# Binding a helical face of a bacterial DUF4326 protein

An arginine flanked by nonpolar side chains marked this site on a bacterial DUF4326 domain-containing protein, offering both a charged tip for pairing and a long stem for packing. The binder was a helical minibinder of 89 residues.

Target sequence: MSDTKTTVVHNQHNEYDVYIGRAVPEAGLEASKWGNPIVLADDSDEERKRVIVEYRAWVLEQPELMGALSELRGLRLGCWCAPKLCHGDVLAELADRTSI

Starting binder sequence: SRRRRARRAIRLLRRLARALVAFLRRVARETDSEDEMRTAYSLALDTFLLSVAALKVLSRKERAELYAEAVDEIDRISDAWEERMRRAR

Predicted complex (target, then binder):
């Protein structure tokens, strides 16, 4: 495997390696530890940016998640939000930042 | 009082934000390296986010306002750098 970029894909339209979303029992999906605990109040670009910033602040304070970022490196992260910006974009950036 | 400490913390965090923005703006003017720019961006952003998170005297609303102010300016610098690289290619 090359040192390829970690990517975010829509889980309904693409094969993915790791699910990063909330529980969706209807689809047989259990909540991911990578799931975004920050709730969108609306679908505006401004609100989406707020949520992404707060997710980044939140995950930076989670030593278990920060220590597990290597699990994501080079993989396709499956979520419901792609191609819209989401917490998966934060995870992808952080995973690619670590060299190990 | 807690309100006085919160107001002081906000003033100091805004000074920090201005210093981080000035640092990032200088790097963005001087570098053509994507790695250098990405590193400076992440350093500025994460330093600020962690500093705000560490100061527990702040309310949730106060944190949100500080995040929005700084991140908007940091992102504008990053976007301008990307545009400069696009035009240079």
């Amino acid at each position: 495997m090359s040192d390829t970029k970690t990517t975010v894909v829509h889980n309904q339209h693409n094969e993915y390696d790791v699910y990063i979303g909330r529980a969706v029992p209807e689809a047989g999906l259990e909540a991911s530890k990578w799931g975004n605990p920050i709730v969108l109040a609306d679908d505006s670009d401004e609100e989406r940016k707020r949520v992404i910033v707060e997710y980044r602040a939140w995950v930076l304070e989670q030593p278990e998640l920060m220590g597990a970022l290597s699990e994501l490196r080079g993989l396709r992260l499956g979520c419901w939000c792609a191609p819209k910006l989401c917490h998966g974009d934060v995870l992808a950036e952080l995973a690619d930042r670590t060299s190990i | 009082s807690r309100r006085r400490r919160a107001r002081r913390a906000i003033r100091l965090l805004r000074r920090l934000a201005r210093a981080l923005v000035a640092f990032l703006r200088r790097v963005a003017r001087e570098t053509d390296s994507e790695d250098e720019m990405r590193t400076a961006y992440s350093l500025a952003l994460d330093t600020f986010l962690l500093s705000v998170a560490a100061l527990k005297v702040l309310s949730r609303k106060e944190r949100a306002e500080l995040y929005a102010e700084a991140v908007d300016e940091i992102d504008r610098i990053s976007d301008a750098w990307e545009e400069r690289m696009r035009r240079a290619r």

All structures and changes in binding described here were predicted by computation, and none was measured.

In the starting model, the binder's second helix lay across that arginine, Arg56, and reached the target's Ala57, Leu60, Glu61, Glu93 and Arg97. The third helix covered the target's Lys49, Val53, Glu54 and Ala57. Each mutant carried one swap, made on the best design so far.

## The second helix at the target's Arg56 and Arg97

Tyr41Arg replaced a binder tyrosine that only grazed the target's Glu93. Predicted affinity increased, and the swap was carried forward. The new arginine sat near the target's Arg56, a pairing of like charges that would ordinarily be unfavorable, so the contacts did not explain the gain.

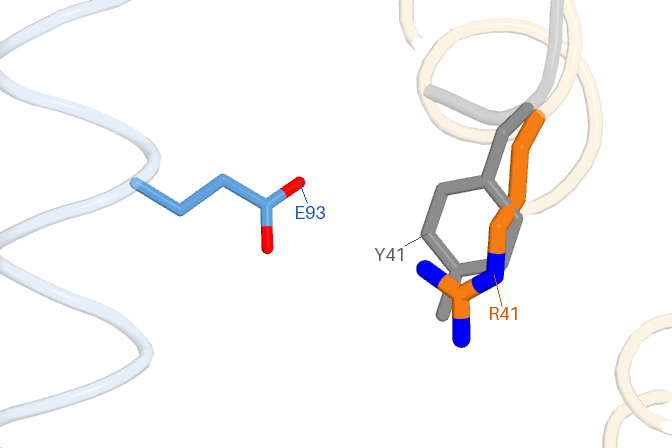
Tyr41Arg, with the old side chain in gray, the new one in orange and the target's Glu93 in blue. Each close-up shows one of several predicted models, with close polar atoms joined by dashes; the discussion ignores those that don't recur across predictions.

The binder's Asp46 formed salt bridges with the target's Arg56 and Arg97 and rested against its Leu60. With Asp46Ser, predicted affinity decreased sharply. No reliable bound arrangement emerged, probably because a small, neutral hydroxyl could not replace a carboxylate between the arginines.

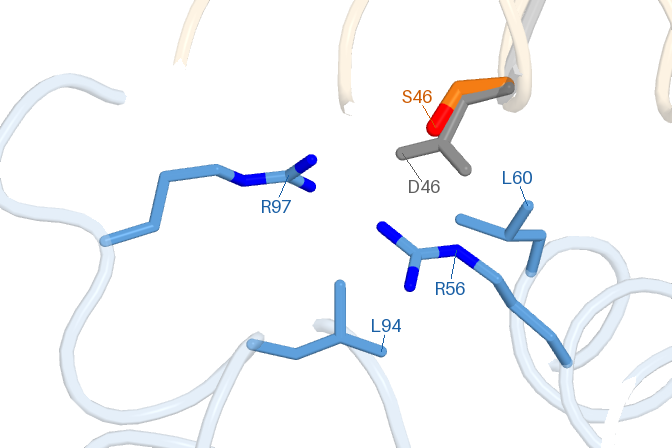
Asp46Ser laid onto the earlier design's pose, with the target's Arg56, Leu60, Leu94 and Arg97.

Asp46Gln exchanged the same bridging aspartate for a longer side chain ending in an amide. The result was a large decrease in predicted affinity, and the binder could not be placed with confidence. Glutamine kept the capacity for hydrogen bonding, which suggested that polarity alone was insufficient here.

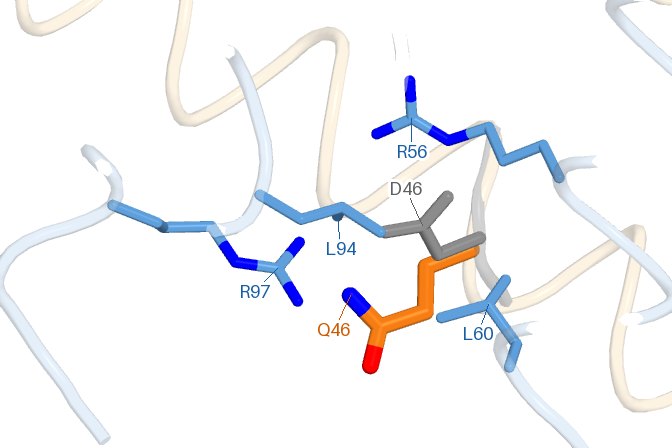
Asp46Gln superimposed on the earlier pose, beside the target's Arg56, Leu60 and Arg97.

In the Asp46Glu mutant, the acid that paired with the target's arginines became one methylene longer. Predicted affinity decreased steeply, and the model settled on no dependable complex. Since the charge was unchanged, the likely problem was reach: the carboxylate seemed to need a particular distance from the helix.

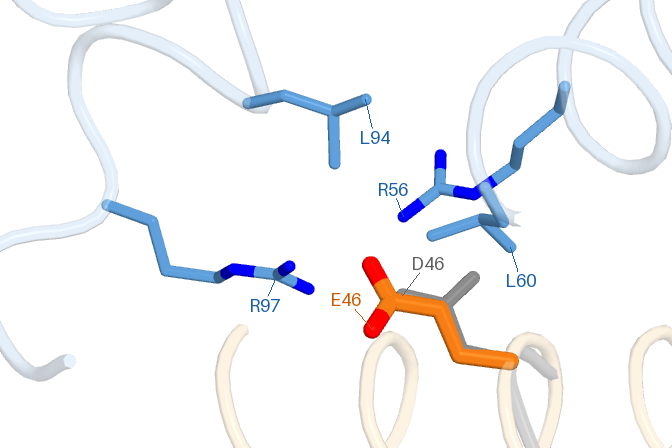
Asp46Glu on the earlier design's pose, among the target's Arg56, Leu60 and Arg97.

Ser42Ala removed a hydroxyl one turn from the binder's Asp46. This serine had initially hydrogen-bonded to the target's Glu93, but in the best design so far it bonded to the target's Arg56 and Arg97. The swap greatly decreased predicted affinity and left the binding mode uncertain. The hydroxyl may have helped hold the arginines where the aspartate could meet them.

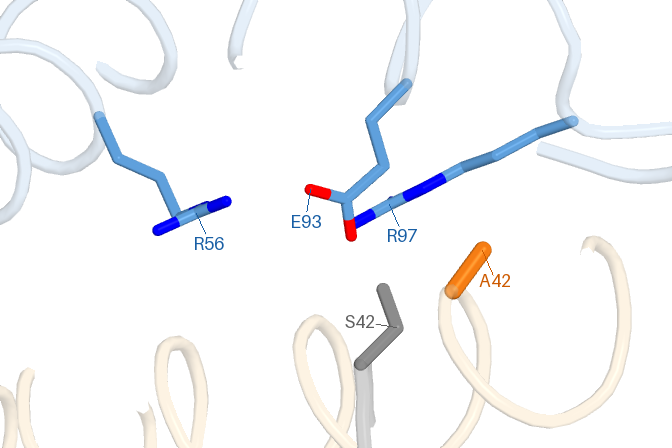
Ser42Ala with the target's Arg56, Glu93 and Arg97.

Asp46Leu put a nonpolar side chain of similar shape in place of the aspartate that touched the target's Arg56, Arg97 and Leu60. Predicted affinity decreased by a wide margin, with no trustworthy placement of the binder. Any packing that leucine might have offered Leu60 apparently could not make up for the salt bridges.

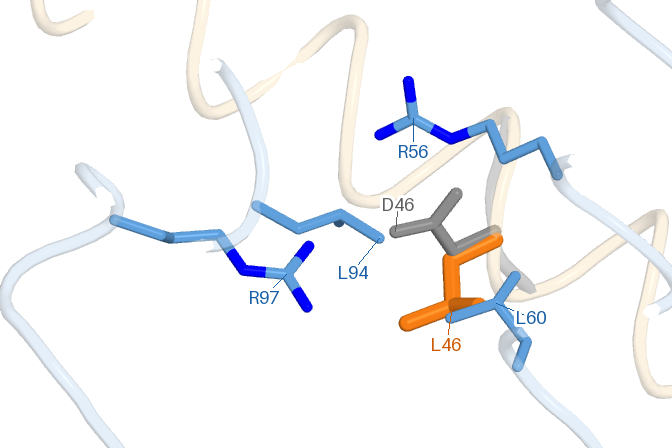
Asp46Leu overlaid on the earlier pose, with the target's Arg56, Leu60, Leu94 and Arg97.

The binder's Leu45 lay against the target's Arg56, and Leu45Trp introduced a broad indole ring there. A large decrease in predicted affinity followed, and no convincing complex was found. Although aromatic rings often stack well on arginine, this one may have been too bulky for the space that leucine filled.

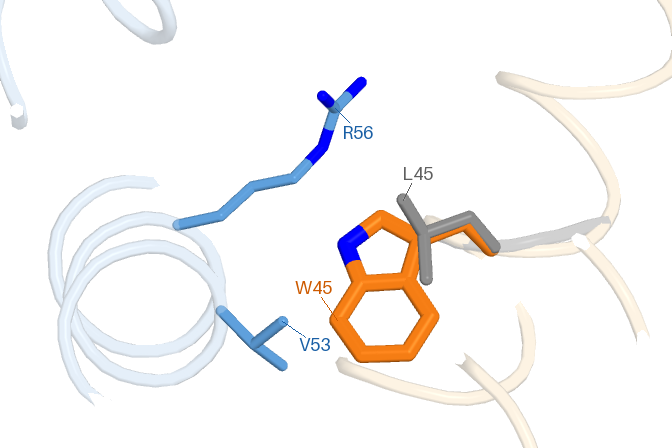
Leu45Trp laid onto the earlier pose, next to the target's Val53 and Arg56.

## The target's Val53, Glu54 and Ala57, and the adjoining arginines

On the binder's third helix, Tyr67Lys replaced a ring that covered the target's Val53, Glu54 and Ala57. Predicted affinity decreased. The lysine formed a salt bridge with Glu54, but the tyrosine's packing was gone. An ion pair competing with water was probably worth less than a ring shielding this partly nonpolar patch.

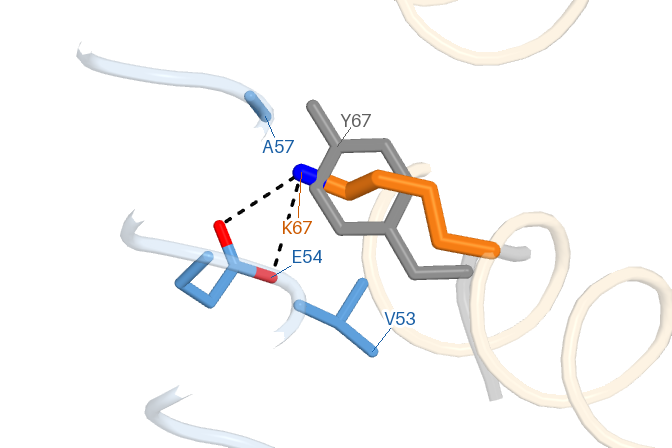
Tyr67Lys with the target's Val53, Glu54 and Ala57.

Back on the second helix, Asp46Thr placed a short, branched alcohol where aspartate had bridged the target's Arg56 and Arg97. This mutant showed a steep decrease in predicted affinity, and its position on the target was unresolved. As with serine, a compact polar group seemed unable to stand in for the charge.

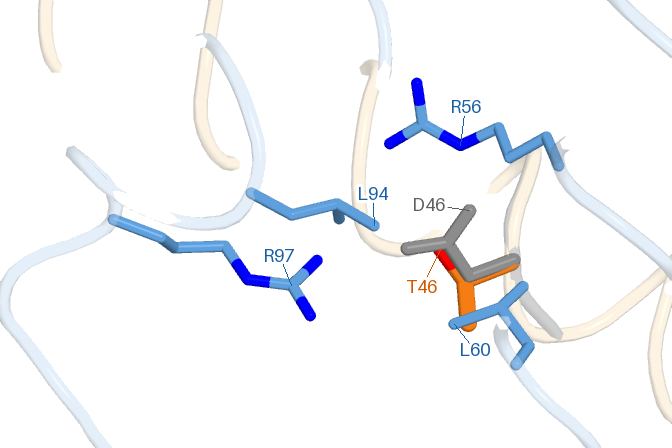
Asp46Thr superimposed on the earlier pose, near the target's Arg56, Leu60 and Arg97.

Leu45Tyr substituted a phenol ring for the binder leucine resting on the target's Arg56. Predicted affinity decreased greatly. The tyrosine still lay against Arg56, but the binder's Tyr67 lost its contact with the target's Glu54. Together with the tryptophan result, this suggested that large aromatic groups at position 45 disturbed how the helices sat on the target.

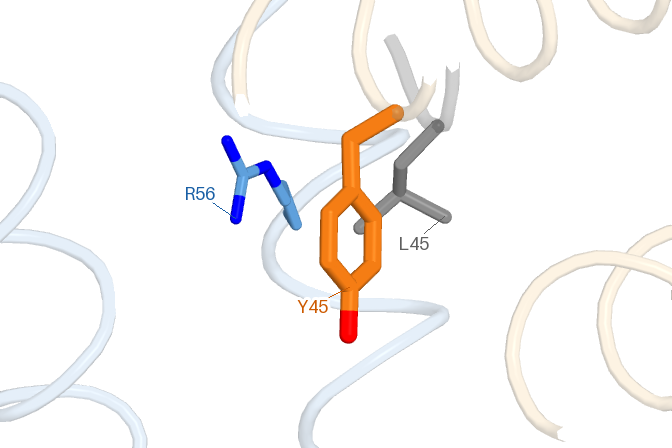
Leu45Tyr beside the target's Arg56.

## The flanks at the target's Lys49, Arg50 and Glu61

Ala68Leu enlarged a residue on the binder's third helix that had made no lasting contact with the target. Predicted affinity increased, and Leu68 joined Arg41 in the best design so far. The leucine packed against the target's Lys49, Arg50 and Val53. Elsewhere, the binder's Leu49 gained contact with the target's Val53, while the binder's Lys56 and Arg60 formed salt bridges with the target's Glu61 and Glu54, respectively. Leucine probably helped by covering the valine and the hydrocarbon stems of the basic residues, though the accompanying contacts may also have contributed.

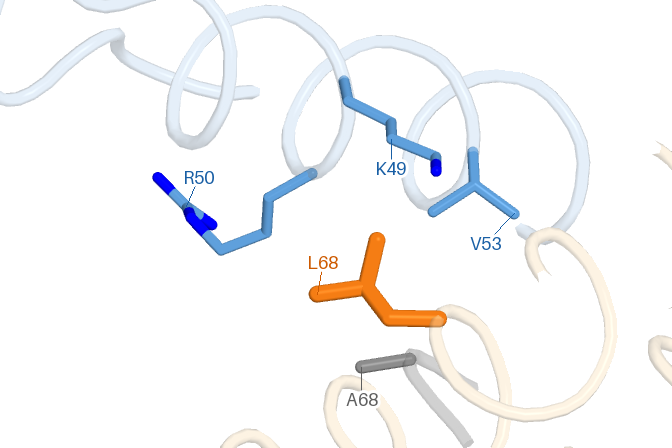
Ala68Leu with the target's Lys49, Arg50 and Val53.

Ala53Gly removed a methyl group on the binder's second helix that had leaned on the target's Glu61. The swap increased predicted affinity and was kept. Glycine only brushed Glu61, and the salt bridge from the binder's Lys56 to that glutamate disappeared. These contacts did not account for the improvement, particularly as glycine usually makes a helix less stable.

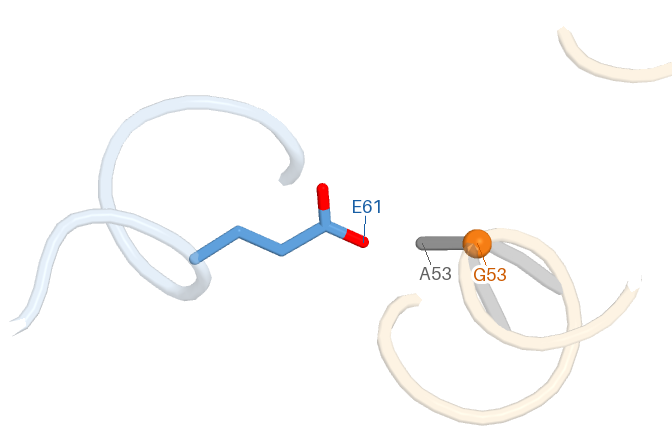
Ala53Gly next to the target's Glu61.

## Across the site, from the target's Arg97 to Val53

The binder's Arg38, on the second helix, had no consistent partner on the target, and Arg38Leu made it nonpolar. Predicted affinity stayed about level, so the swap was not retained. The leucine made only glancing contact with the target's Arg97, suggesting that the position was too peripheral for either side chain to matter much.

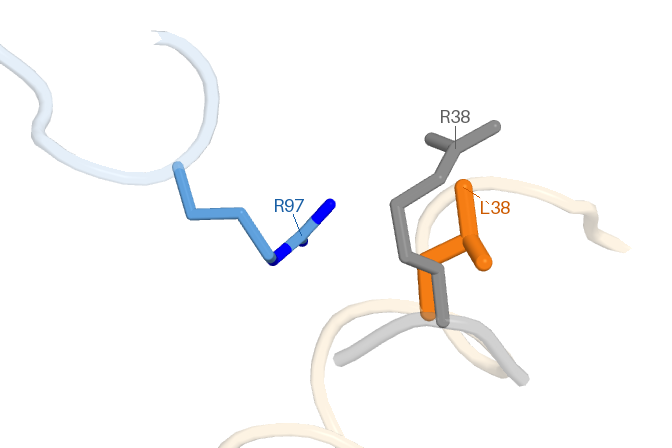
Arg38Leu with the target's Arg97.

Asp46Glu was tried again, now in a binder carrying Leu68 and Gly53, where the aspartate still engaged the target's Arg56, Arg97 and Leu60. Once more predicted affinity decreased sharply, and no reliable complex emerged. The gains elsewhere had apparently not made the site tolerant of a longer acid.

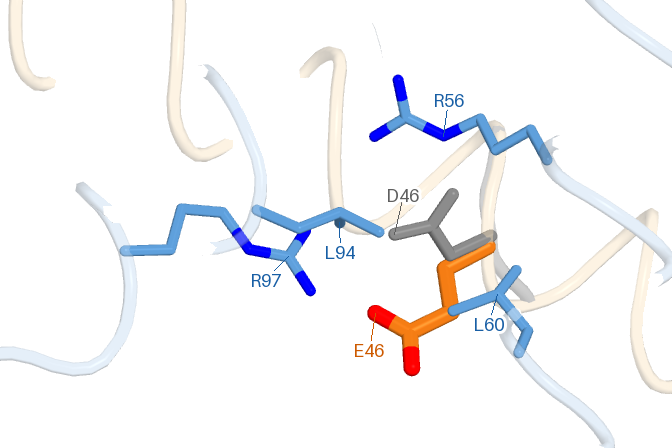
Asp46Glu laid onto the pose of its parent design, with the target's Arg56, Leu60 and Arg97.

Val71Asp put a charge on the binder's third helix, where valine had touched the target's Val53. It brought a decrease in predicted affinity. The aspartate still met Val53, and the binder's Asp75 regained a salt bridge to the target's Lys49 seen in the starting model, but the binder's Ala64 lost contact with the target's Arg50. The cost of stripping water from a carboxylate beside a nonpolar residue probably outweighed the restored ion pair.

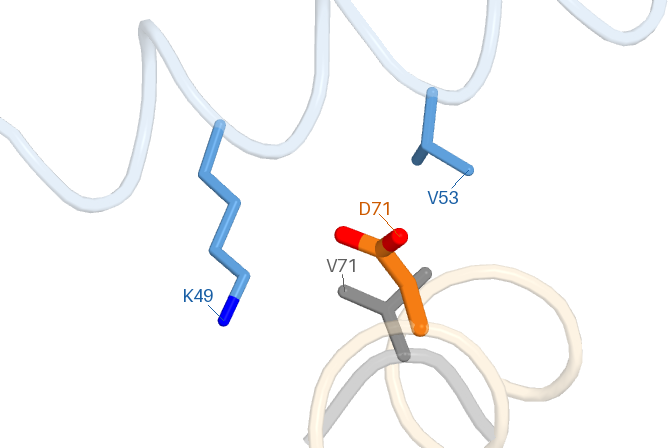
Val71Asp with the target's Lys49 and Val53.

Asp46Asn replaced the carboxylate between the target's Arg56 and Arg97 with an amide of nearly the same size. Predicted affinity decreased heavily, and the bound arrangement was again uncertain. Asparagine preserved length without charge, whereas glutamate had preserved charge without length, so the position appeared to require both.

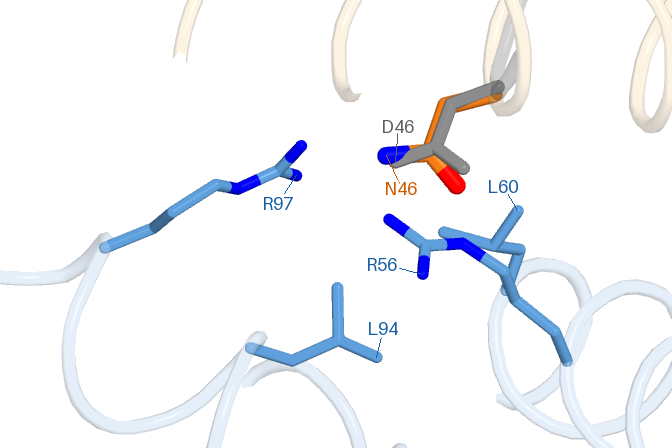
Asp46Asn overlaid on the earlier pose, with the target's Arg56, Leu60, Leu94 and Arg97.

## The whole interface

The best design overall was Tyr41Arg+Ala53Gly+Ala68Leu. Its predicted affinity showed a large increase over the starting design, and its interface was modelled with confidence.

Final binder sequence: SRRRRARRAIRLLRRLARALVAFLRRVARETDSEDEMRTARSLALDTFLLSVGALKVLSRKERAELYLEAVDEIDRISDAWEERMRRAR

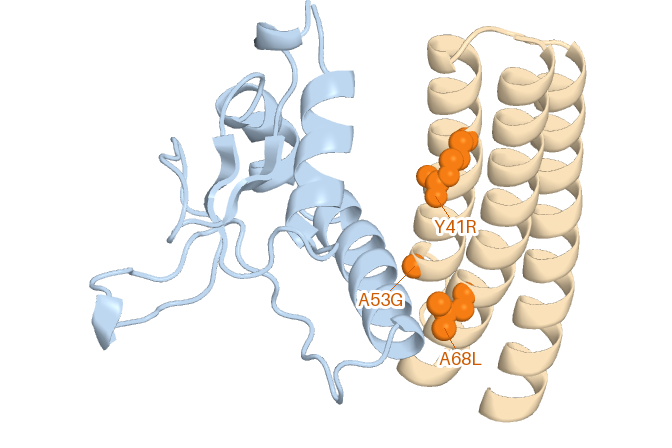
The final complex, with the target in pale blue, the binder in pale orange and the side chains that differ from the start as orange spheres.

Above all, the predictions favored a precise polar fit to the target's Arg56 and Arg97, supplied by aspartate at binder position 46 and a serine hydroxyl at 42. Every replacement tried at either position was very costly. Next to them, leucine at 45 suited the target's Arg56 far better than tryptophan or tyrosine did. The binder's Leu49 and Leu50 covered the target's Leu60, although neither was varied.

Around the target's Val53, the predictions favored nonpolar coverage from the third helix: tyrosine at 67, leucine in preference to alanine at 68, and valine at 71. Salt bridges from the binder's Arg60 to the target's Glu54 and from the binder's Asp72 to the target's Lys49 bordered this patch, but their worth went untested. Arginine at binder position 41 and glycine at 53 were also preferred, for reasons that remained unclear and might not transfer to another scaffold.

The swaps to avoid, by these predictions, were those that altered the charge or length of the binder's Asp46, removed its Ser42 hydroxyl, put a large ring at 45, or placed a charged side chain at 67 or 71, even when a salt bridge came with it.